# Designing a nanobody against a Digenea lipocalin-family protein

The target is a lipocalin/cytosolic fatty-acid binding domain-containing protein from Digenea.

Target sequence: MSGFVGKWKVAEQENLDLMFGCLSMSEEKKREILETAFIEYKLIGTQKIRISSNMYLSPDDVELTFGEEFEKQGVDGTVVKAVVEKISDAKIIYTQKHPVLKVVIESELRDGFIIMTIRCLGMKAIVKLQKLE

Starting nanobody, numbered sequentially: QVQLVESGGRLVQTGGSLRLSCAASGDIFGDFRMGWFRQAPGKEREFVAAISWDGGSTYYADSVAGRFTISRDNAKNTVALQMNSLKPEDTAIYYCAATESISSRRIRLYWGQGTQVTVSS

Structure prediction before any mutation:
Amino acid sequence: MSGFVGKWKVAEQENLDLMFGCLSMSEEKKREILETAFIEYKLIGTQKIRISSNMYLSPDDVELTFGEEFEKQGVDGTVVKAVVEKISDAKIIYTQKHPVLKVVIESELRDGFIIMTIRCLGMKAIVKLQKLE
Amino acid sequence: QVQLVESGGRLVQTGGSLRLSCAASGDIFGDFRMGWFRQAPGKEREFVAAISWDGGSTYYADSVAGRFTISRDNAKNTVALQMNSLKPEDTAIYYCAATESISSRRIRLYWGQGTQVTVSS
């Protein structure tokens, strides 16, 4: 888990702009987010993680316990259940349990990068994150 | 408020063509995207195609790219999906959808009732 700690920016993406297009995002806004997208992880003991992000489908600034469901507002304003599961010290899975807009994000540490695989509405996007510090 | 009503779903043979239509009522102009999603029995709803408000941008799922074409007629507030080279895997309920940007982080999502497309082998 310590390998996740820090702030990360988007280095490469595949199909993330398609997902933004399907979410009614303007071309200018899509470009801005891709250029400024970040995610930050902080560990709190062994069972909790704080996730801070401006990425549209990610949790934004939440402290949560691995494996414990929490409520959040989905992108459409619907209150949904979500959970972050620790698969290993190098892999976590975030699931947003929206009845129609289910989001699954697998984040895995590889070679000093985080590889995020985002699934929503039958689409798949891959995001390679580069550490800022 | 926005209401979406789909039409045109029916039984067709493999290799055939079908055109779906979605009529919209209410105020859907502005930063709206319209599109089609589908749901096969026992599967989650999935993206098929979307078109921007001005018609300048179209998006397609890989599974339908090159076979399906989305178009929009703003004068009639309709969106259409032309489906060619149909396969049994295209069998699903097809839903018209519209998304409206509310803020930088929020959307409003509208769904139609769905129209059944069945592709026989």

Every structure and effect described here comes from prediction, and no binding has been measured.

## 1. Position 100

What does reversing a charge in the binder's CDR3 with p.Glu100Lys do? The predicted effect is positive, and this mutant becomes the parent sequence. Both side chains merely graze target Ser24, so the local contacts offer no explanation. Elsewhere, binder Arg105 gains a hydrogen bond to the backbone of target Met55, while binder Ile107 loses its packing against target Leu23.

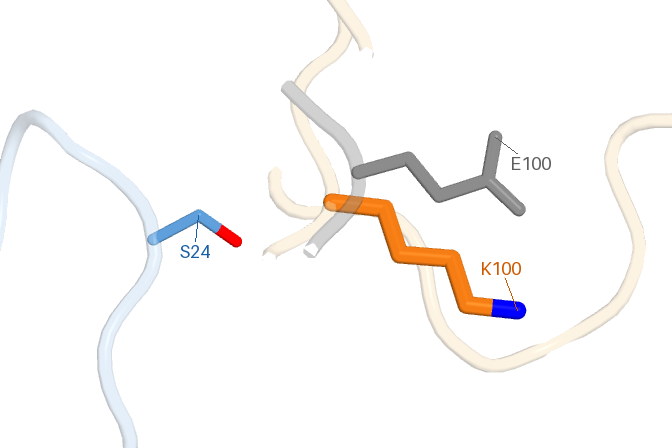
The p.Glu100Lys site beside target Ser24, with the old side chain gray, the new one orange and target residues blue. Only one of the repeated predictions is pictured each time, with dashes for its possible hydrogen bonds; the discussion ignores those that don't recur across predictions.

## 2. Position 105

How does an aromatic ring fare in CDR3, with p.Arg105Tyr? It is predicted to be strongly deleterious and is discarded. Arginine hydrogen-bonds to the backbone of target Ser53 and Met55, packs against Asn54 and Asp60, and forms a salt bridge with Asp60. The mutant has no reliable pose, perhaps because a rigid ring cannot follow the path of a long, flexible chain.

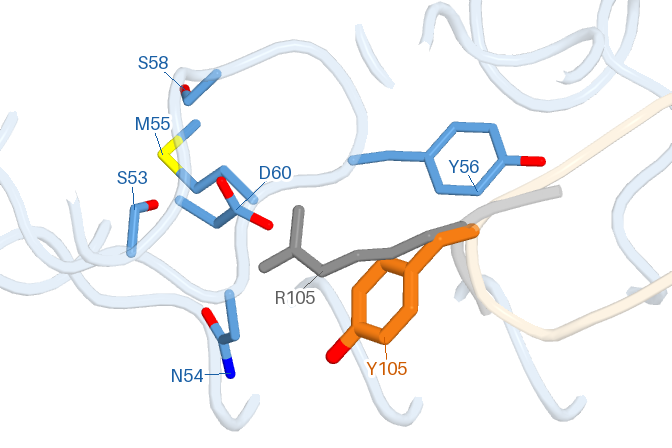
The p.Arg105Tyr site with target Ser53, Asn54, Met55 and Asp60.

## 3. Positions 33, 106 and 109

What if p.Arg33Leu in CDR1 joins p.Arg106Thr and p.Leu109Ile in CDR3? The combination is predicted to be neutral, so the parent sequence stays. Leu33 gives up hydrogen bonds to the backbone of target Gly21 and Met25 but adds packing against Cys22. Thr106 loses arginine's hydrogen bond to target Gln73 and only brushes the surface, while Ile109 still rests on target Leu101. Binder Ile107 regains target Leu23, so added packing may offset the lost polar contacts.

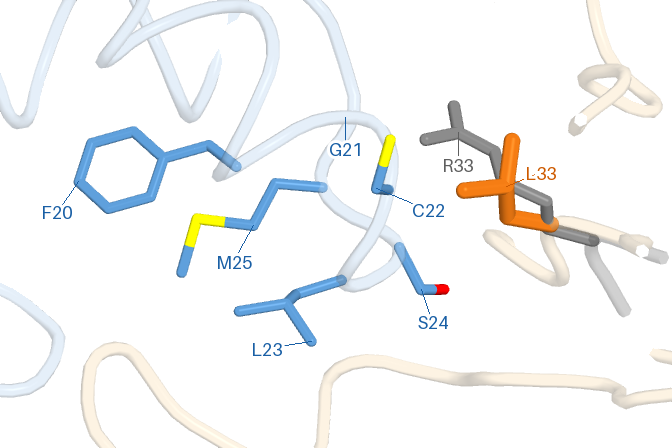
The p.Arg33Leu site with target residues Phe20 through Met25.

## 4. Positions 59, 100 and 105

Consider p.Tyr59Asp in CDR2 with p.Lys100Asn and p.Arg105Asn in CDR3: what follows? The predicted effect is strongly negative, and the mutant is dropped. No dependable pose emerges. Aspartate removes the ring that packs against target Leu18 and hydrogen-bonds to Glu27, and could repel that glutamate. Asn105 is probably too short for arginine's contacts, whereas Lys100 has little contact to lose. The blame cannot be divided among them.

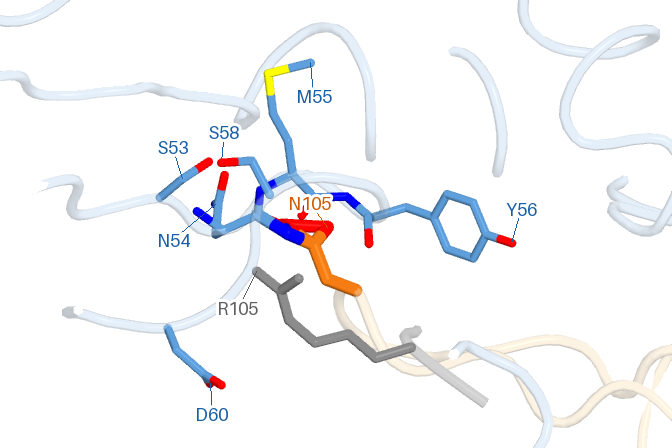
The p.Arg105Asn site with target Ser53, Asn54, Met55 and Asp60.

## 5. Positions 59, 101 and 105

Where do p.Tyr59Phe, p.Ser101Asn and p.Arg105His lead? Together they are predicted to be strongly deleterious, leaving the parent sequence in place. The model cannot settle on a pose. Phe59 lacks the hydroxyl that bonds to target Glu27, and Asn101 enlarges a CDR3 residue that skims target Ser24. His105 again puts a ring where arginine reaches target Asp60, which may be reason enough.

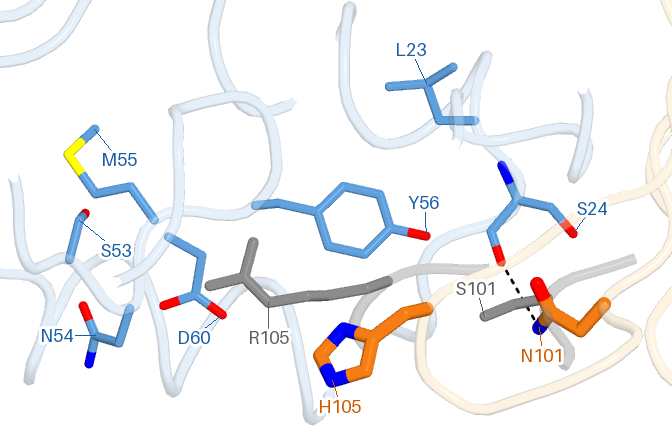
The p.Arg105His and p.Ser101Asn sites with target Ser24, Met55 and Asp60.

## 6. Positions 33, 99, 105 and 109

What happens when p.Arg33Leu accompanies p.Thr99Tyr, p.Arg105Lys and p.Leu109Phe in CDR3? The predicted effect is strongly positive, and all four enter the parent sequence.

Leu33 packs against target Cys22 and Ser24, without arginine's hydrogen bonds. Tyr99 exchanges threonine's backbone bond with target Ser24 for a hydrogen bond to the backbone of Cys22 and packing against Leu23. Lys105 loses the bonds to target Ser53 and Met55 but keeps the Asp60 salt bridge. Phe109 covers target Val100 as well as Leu101.

Binder Asp31 gains a backbone bond to target Ser24, and the framework adjusts too. Its Phe37 moves from target Leu121 to Val100 and its Arg45 bonds backbone to backbone with target Pro99, while the Glu44 salt bridge to target Lys102 and the Phe47 backbone bond to target Leu121 disappear. Better coverage of hydrophobic surface is a plausible explanation, though no mutation is isolated.

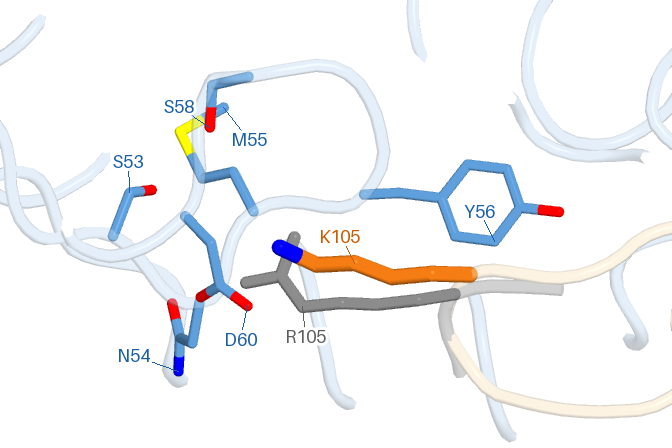
The p.Arg105Lys site with target Ser53, Met55, Tyr56 and Asp60.

## 7. Positions 33, 59 and 107

How do p.Leu33Pro, p.Tyr59Phe and, in CDR3, p.Ile107Leu perform together? They are predicted to be strongly deleterious and are rejected. The pose shifts, with Pro33 leaving target Cys22 and Ser24 for Leu23, and Phe59 keeping target Leu18 but exchanging Gly21 and Cys22 for Leu23. Leu107 retains its backbone bond with target Val75, yet packs against Phe20 instead of Leu23 and Val75. The framework reverts to its earlier contacts. Shape seems to matter here beyond hydrophobicity alone.

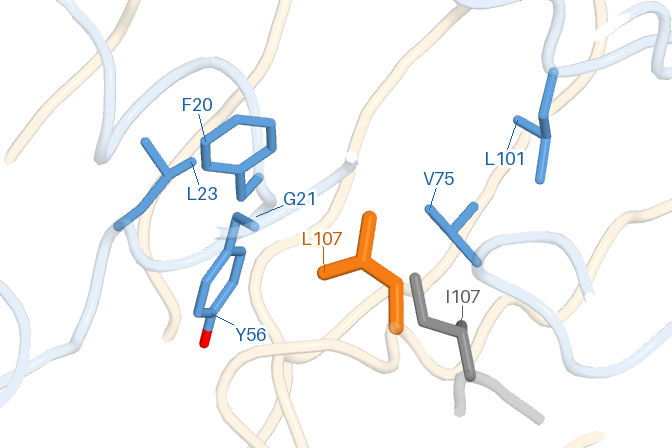
The p.Ile107Leu site with target Phe20, Leu23 and Val75.

## 8. Position 31

What about p.Asp31Ile, alone in CDR1? The predicted effect is strongly negative, so aspartate stays. Asp31 makes a backbone hydrogen bond with target Ser24, and the mutant has no trustworthy pose. Since isoleucine has the same backbone atoms, the contact does not explain this directly. A branched, hydrophobic side chain may distort the loop.

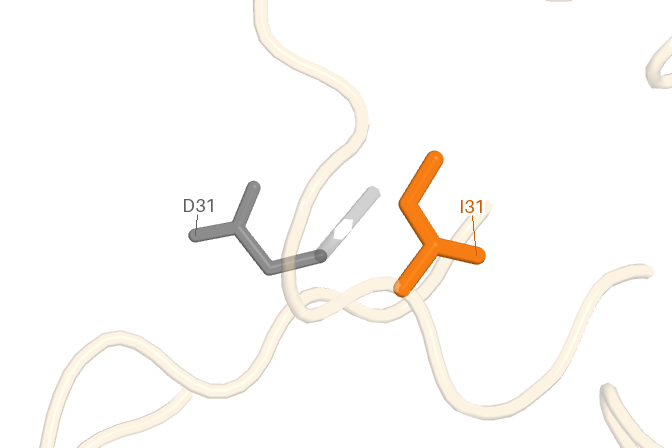
The p.Asp31Ile site, with no target residue near enough to draw.

## 9. Position 108

What comes of p.Arg108Lys in CDR3? It is predicted to be neutral and is not retained. Neither residue touches the target consistently, and the positive charge is preserved, so the interface probably sees little difference.

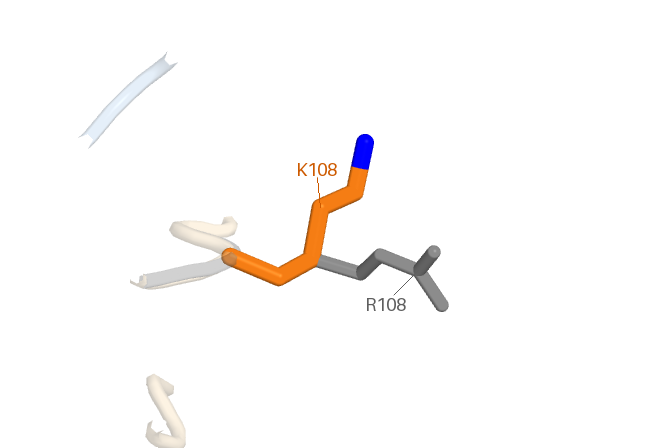
The p.Arg108Lys site, with no target residue near enough to draw.

## 10. Position 101

And what does p.Ser101Val do on its own? The predicted effect is negative, so serine remains. In the current parent sequence, Ser101 packs against target Ser24 and makes a backbone hydrogen bond with it. Valine keeps the packing but loses the bond, suggesting that small, polar serine lets the loop sit at the necessary distance and angle.

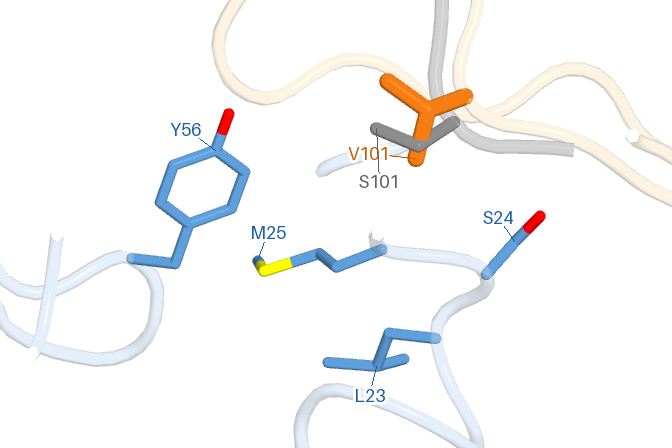
The p.Ser101Val site with target Leu23, Ser24, Met25 and Tyr56.

## 11. Positions 33, 101, 104 and 105

What results from combining p.Leu33Phe, p.Ser101Ala, p.Ser104Thr and p.Lys105Ala? This mutant is predicted to be deleterious and is set aside. In a shifted pose, Phe33 loses target Cys22 and scarcely reaches Ser24, while Ala101 has no steady contact. Thr104 in CDR3 stays peripheral, near target Asn54 and Tyr56, and Ala105 gives up the salt bridge to target Asp60. The framework returns to its earlier contacts, also losing a backbone bond between binder Asp62 and target Gly122. These losses probably add up.

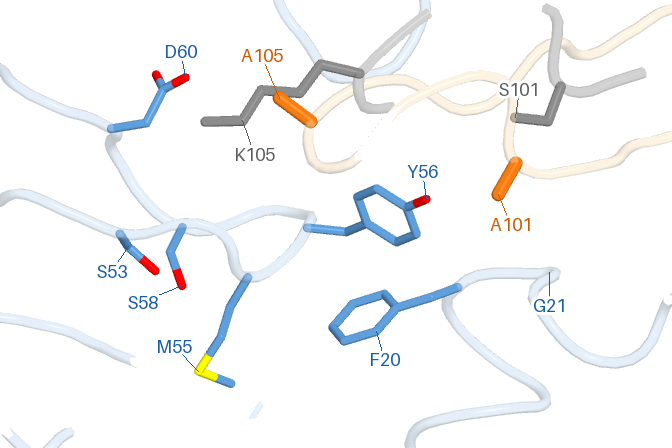
The p.Lys105Ala and p.Ser101Ala sites with target Phe20, Gly21, Tyr56 and Asp60.

## 12. Positions 54, 104 and 105

How does p.Asp54Ser in CDR2 fare with p.Ser104Gly and p.Lys105Met? The trio is predicted to be beneficial and becomes the parent sequence. Position 54 makes no steady contact before or after, and Gly104 loses only a glancing touch on target Tyr56. Met105 abandons target Asp60 to pack against Met25, Lys29 and Tyr56, adding a backbone hydrogen bond to Tyr56. Binder Tyr99 meanwhile loses its packing against target Leu23.

The salt bridge is thus dispensable in this setting. Methionine's flexible, nonpolar chain plausibly suits its new neighbors, and glycine may help the loop turn, but their contributions cannot be separated.

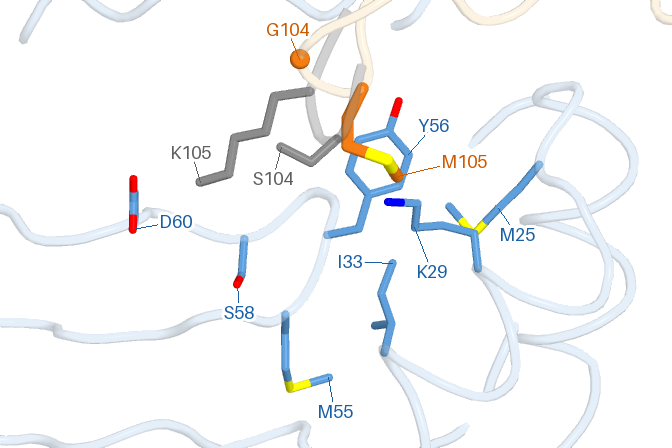
The p.Lys105Met and p.Ser104Gly sites with target Met25, Lys29, Tyr56 and Asp60.

## 13. Positions 99, 105 and 109

What if CDR3 takes p.Tyr99Phe, p.Met105Phe and p.Phe109Met? The predicted effect is strongly negative, and none is kept. The binder adopts a different pose. Phe99, lacking a hydroxyl, loses the bond to target Cys22 and lies against Gly21. Phe105 moves to target Phe20, Ile33, Ala37, Asn54 and Met55. Met109 keeps target Leu101 but loses Asp76 and Val100. The new packing at 105 apparently fails to compensate.

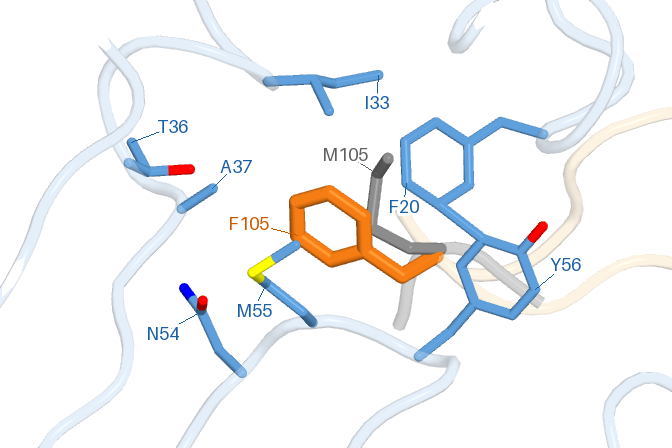
The p.Met105Phe site with target Phe20, Ile33, Ala37 and Met55, the old binder overlaid on the new pose.

## 14. Positions 59, 99, 101 and 107

What follows from p.Tyr59Thr, p.Tyr99Phe, p.Ser101Phe and p.Ile107Arg? They are predicted to be strongly deleterious, and the parent sequence stands. No convincing pose is found. Thr59 removes the ring covering target Leu18, Gly21 and Cys22, and Phe99 cannot make tyrosine's hydrogen bond. Phe101 may crowd target Ser24, while Arg107 brings charge to hydrophobic target Leu23 and Val75. Any of these could contribute.

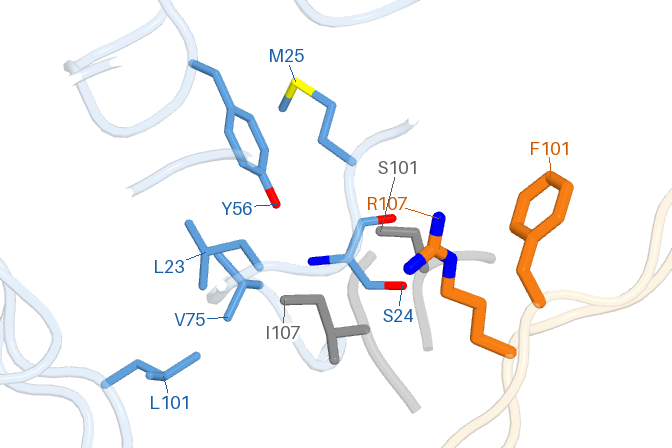
The p.Ile107Arg and p.Ser101Phe sites with target Leu23, Ser24 and Val75, the mutant overlaid on the earlier pose.

## 15. Positions 33, 99, 105 and 106

How does the binder respond to p.Leu33Ile, p.Tyr99Lys, p.Met105Tyr and p.Arg106Phe? With a strongly negative predicted effect, the mutant is discarded. Its placement is uncertain. Ile33 changes the branching beside target Cys22, Lys99 replaces the tyrosine bonded to that residue, and Phe106 replaces the arginine lying on target Gly77. Tyr105 repeats a substitution that is unfavorable alone in an earlier background, making it a reasonable suspect.

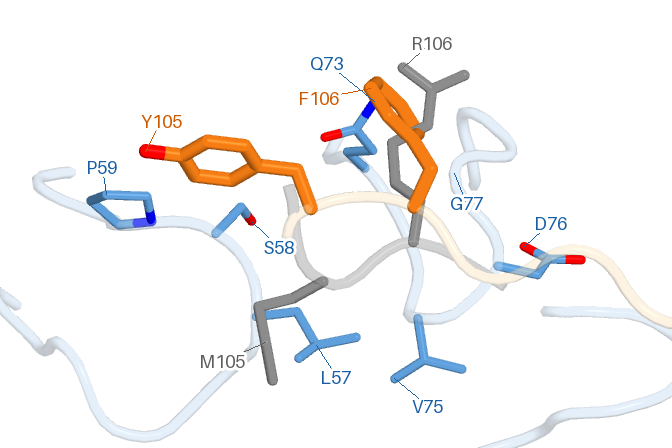
The p.Met105Tyr and p.Arg106Phe sites with target Leu57, Gln73, Val75 and Gly77.

## 16. Positions 33, 59, 101 and 106

What do p.Leu33Val, p.Tyr59Leu, p.Ser101Met and p.Arg106Gly produce? The set is predicted to be strongly deleterious and is not adopted. Again the pose is unresolved. Val33 and Leu59 shrink the side chains that meet target Cys22, Met101 adds bulk beside target Ser24, and Gly106 removes the side chain resting on target Gly77. Gaps and crowding may both be involved.

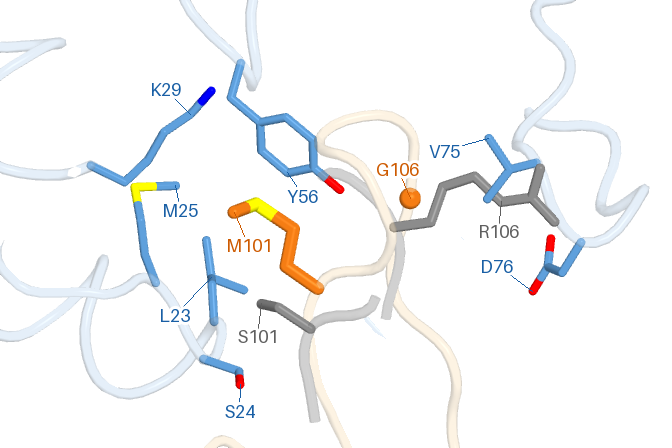
The p.Ser101Met and p.Arg106Gly sites with target Ser24, Met25, Val75 and Asp76.

## 17. Positions 33, 105 and 106

What is the effect of p.Leu33Ile, p.Met105Phe and p.Arg106Lys? The prediction is strongly negative, so the parent sequence is unchanged. In a different pose, Ile33 trades target Cys22 and Ser24 for Gly21 and Leu23, and Lys106 leaves target Gly77 for only faint contacts. Phe105 again settles against target Phe20, Ile33, Ala37 and Met55. Both Phe105 mutants reposition the binder, hinting that the ring fits poorly in methionine's place.

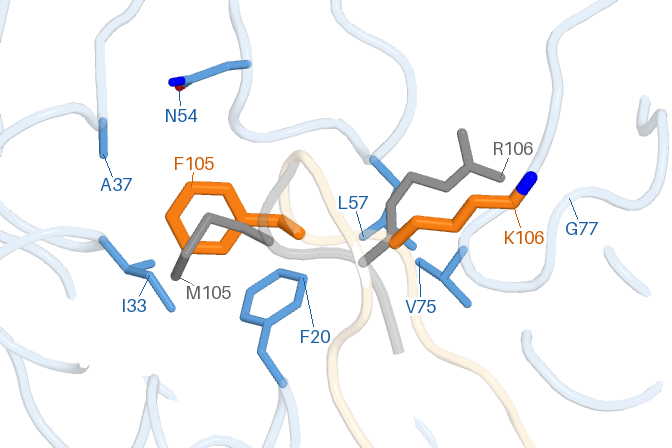
The p.Met105Phe and p.Arg106Lys sites with target Phe20, Ile33, Leu57 and Gly77, the old binder overlaid on the new pose.

## 18. Positions 33, 59, 101 and 107

Where do p.Leu33Val, p.Tyr59Arg, p.Ser101Leu and p.Ile107Arg take the design? They are predicted to be strongly deleterious and are dropped. No pose is well supported. The arginines replace side chains packed against hydrophobic target residues, Leu18 for position 59 and Leu23 and Val75 for position 107. Burying those charges would probably be costly, and shortening residue 33 and enlarging residue 101 beside target Ser24 may add to the cost.

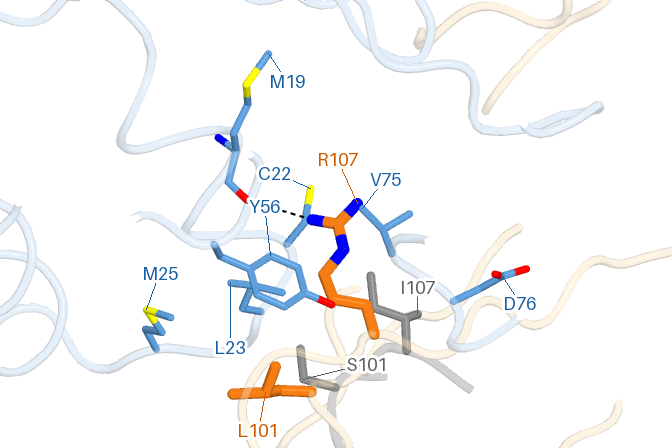
The p.Ile107Arg and p.Ser101Leu sites with target Cys22, Leu23, Met25 and Val75.

## What the target asks of a binder

The best design is mutant 12, which has a confidently modelled interface and is predicted to be far better than the start. It carries p.Arg33Leu, p.Asp54Ser, p.Thr99Tyr, p.Glu100Lys, p.Ser104Gly, p.Arg105Met and p.Leu109Phe.

Final sequence: QVQLVESGGRLVQTGGSLRLSCAASGDIFGDFLMGWFRQAPGKEREFVAAISWSGGSTYYADSVAGRFTISRDNAKNTVALQMNSLKPEDTAIYYCAAYKSISGMRIRFYWGQGTQVTVSS

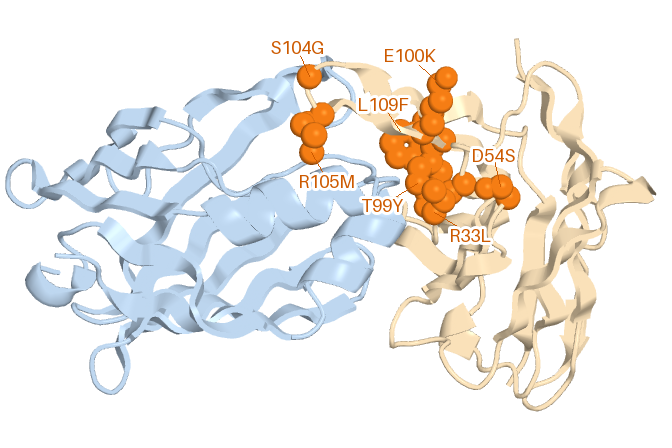
The final complex, with the target pale blue, the binder pale orange and side chains that differ from the start as orange spheres.

The predictions favor close packing along target Leu18 to Met25, supported by hydrogen bonds involving the backbone. Binder Leu33 and aromatic Tyr59 cover this stretch, Tyr99 bonds to target Cys22, and Asp31 and small, polar Ser101 hold target Ser24. Hydrophobic Ile107 spans target Leu23 and Val75, beside Arg106 on target Gly77. Position 105 does best with a long, unbranched, flexible side chain, with methionine against target Met25, Lys29 and Tyr56 in the best design.

Target Val100 and Leu101 are covered by the ring of binder Phe109, with framework Phe37 and Trp111 also on Val100. Framework Phe47 packs against target Cys22 and Leu121, while binder Arg45 and Asp62 bond to the backbone of target Pro99 and Gly122. These framework positions are untested by mutation.

The predictions disfavor tyrosine at 105, isoleucine at 31 and valine at 101, each tested alone. With less certainty, because the mutations come in groups, they also disfavor other rings or short side chains at 105, other replacements for Ser101, losing either tyrosine at 59 or 99, reshaping Leu33, and placing a charge at 107.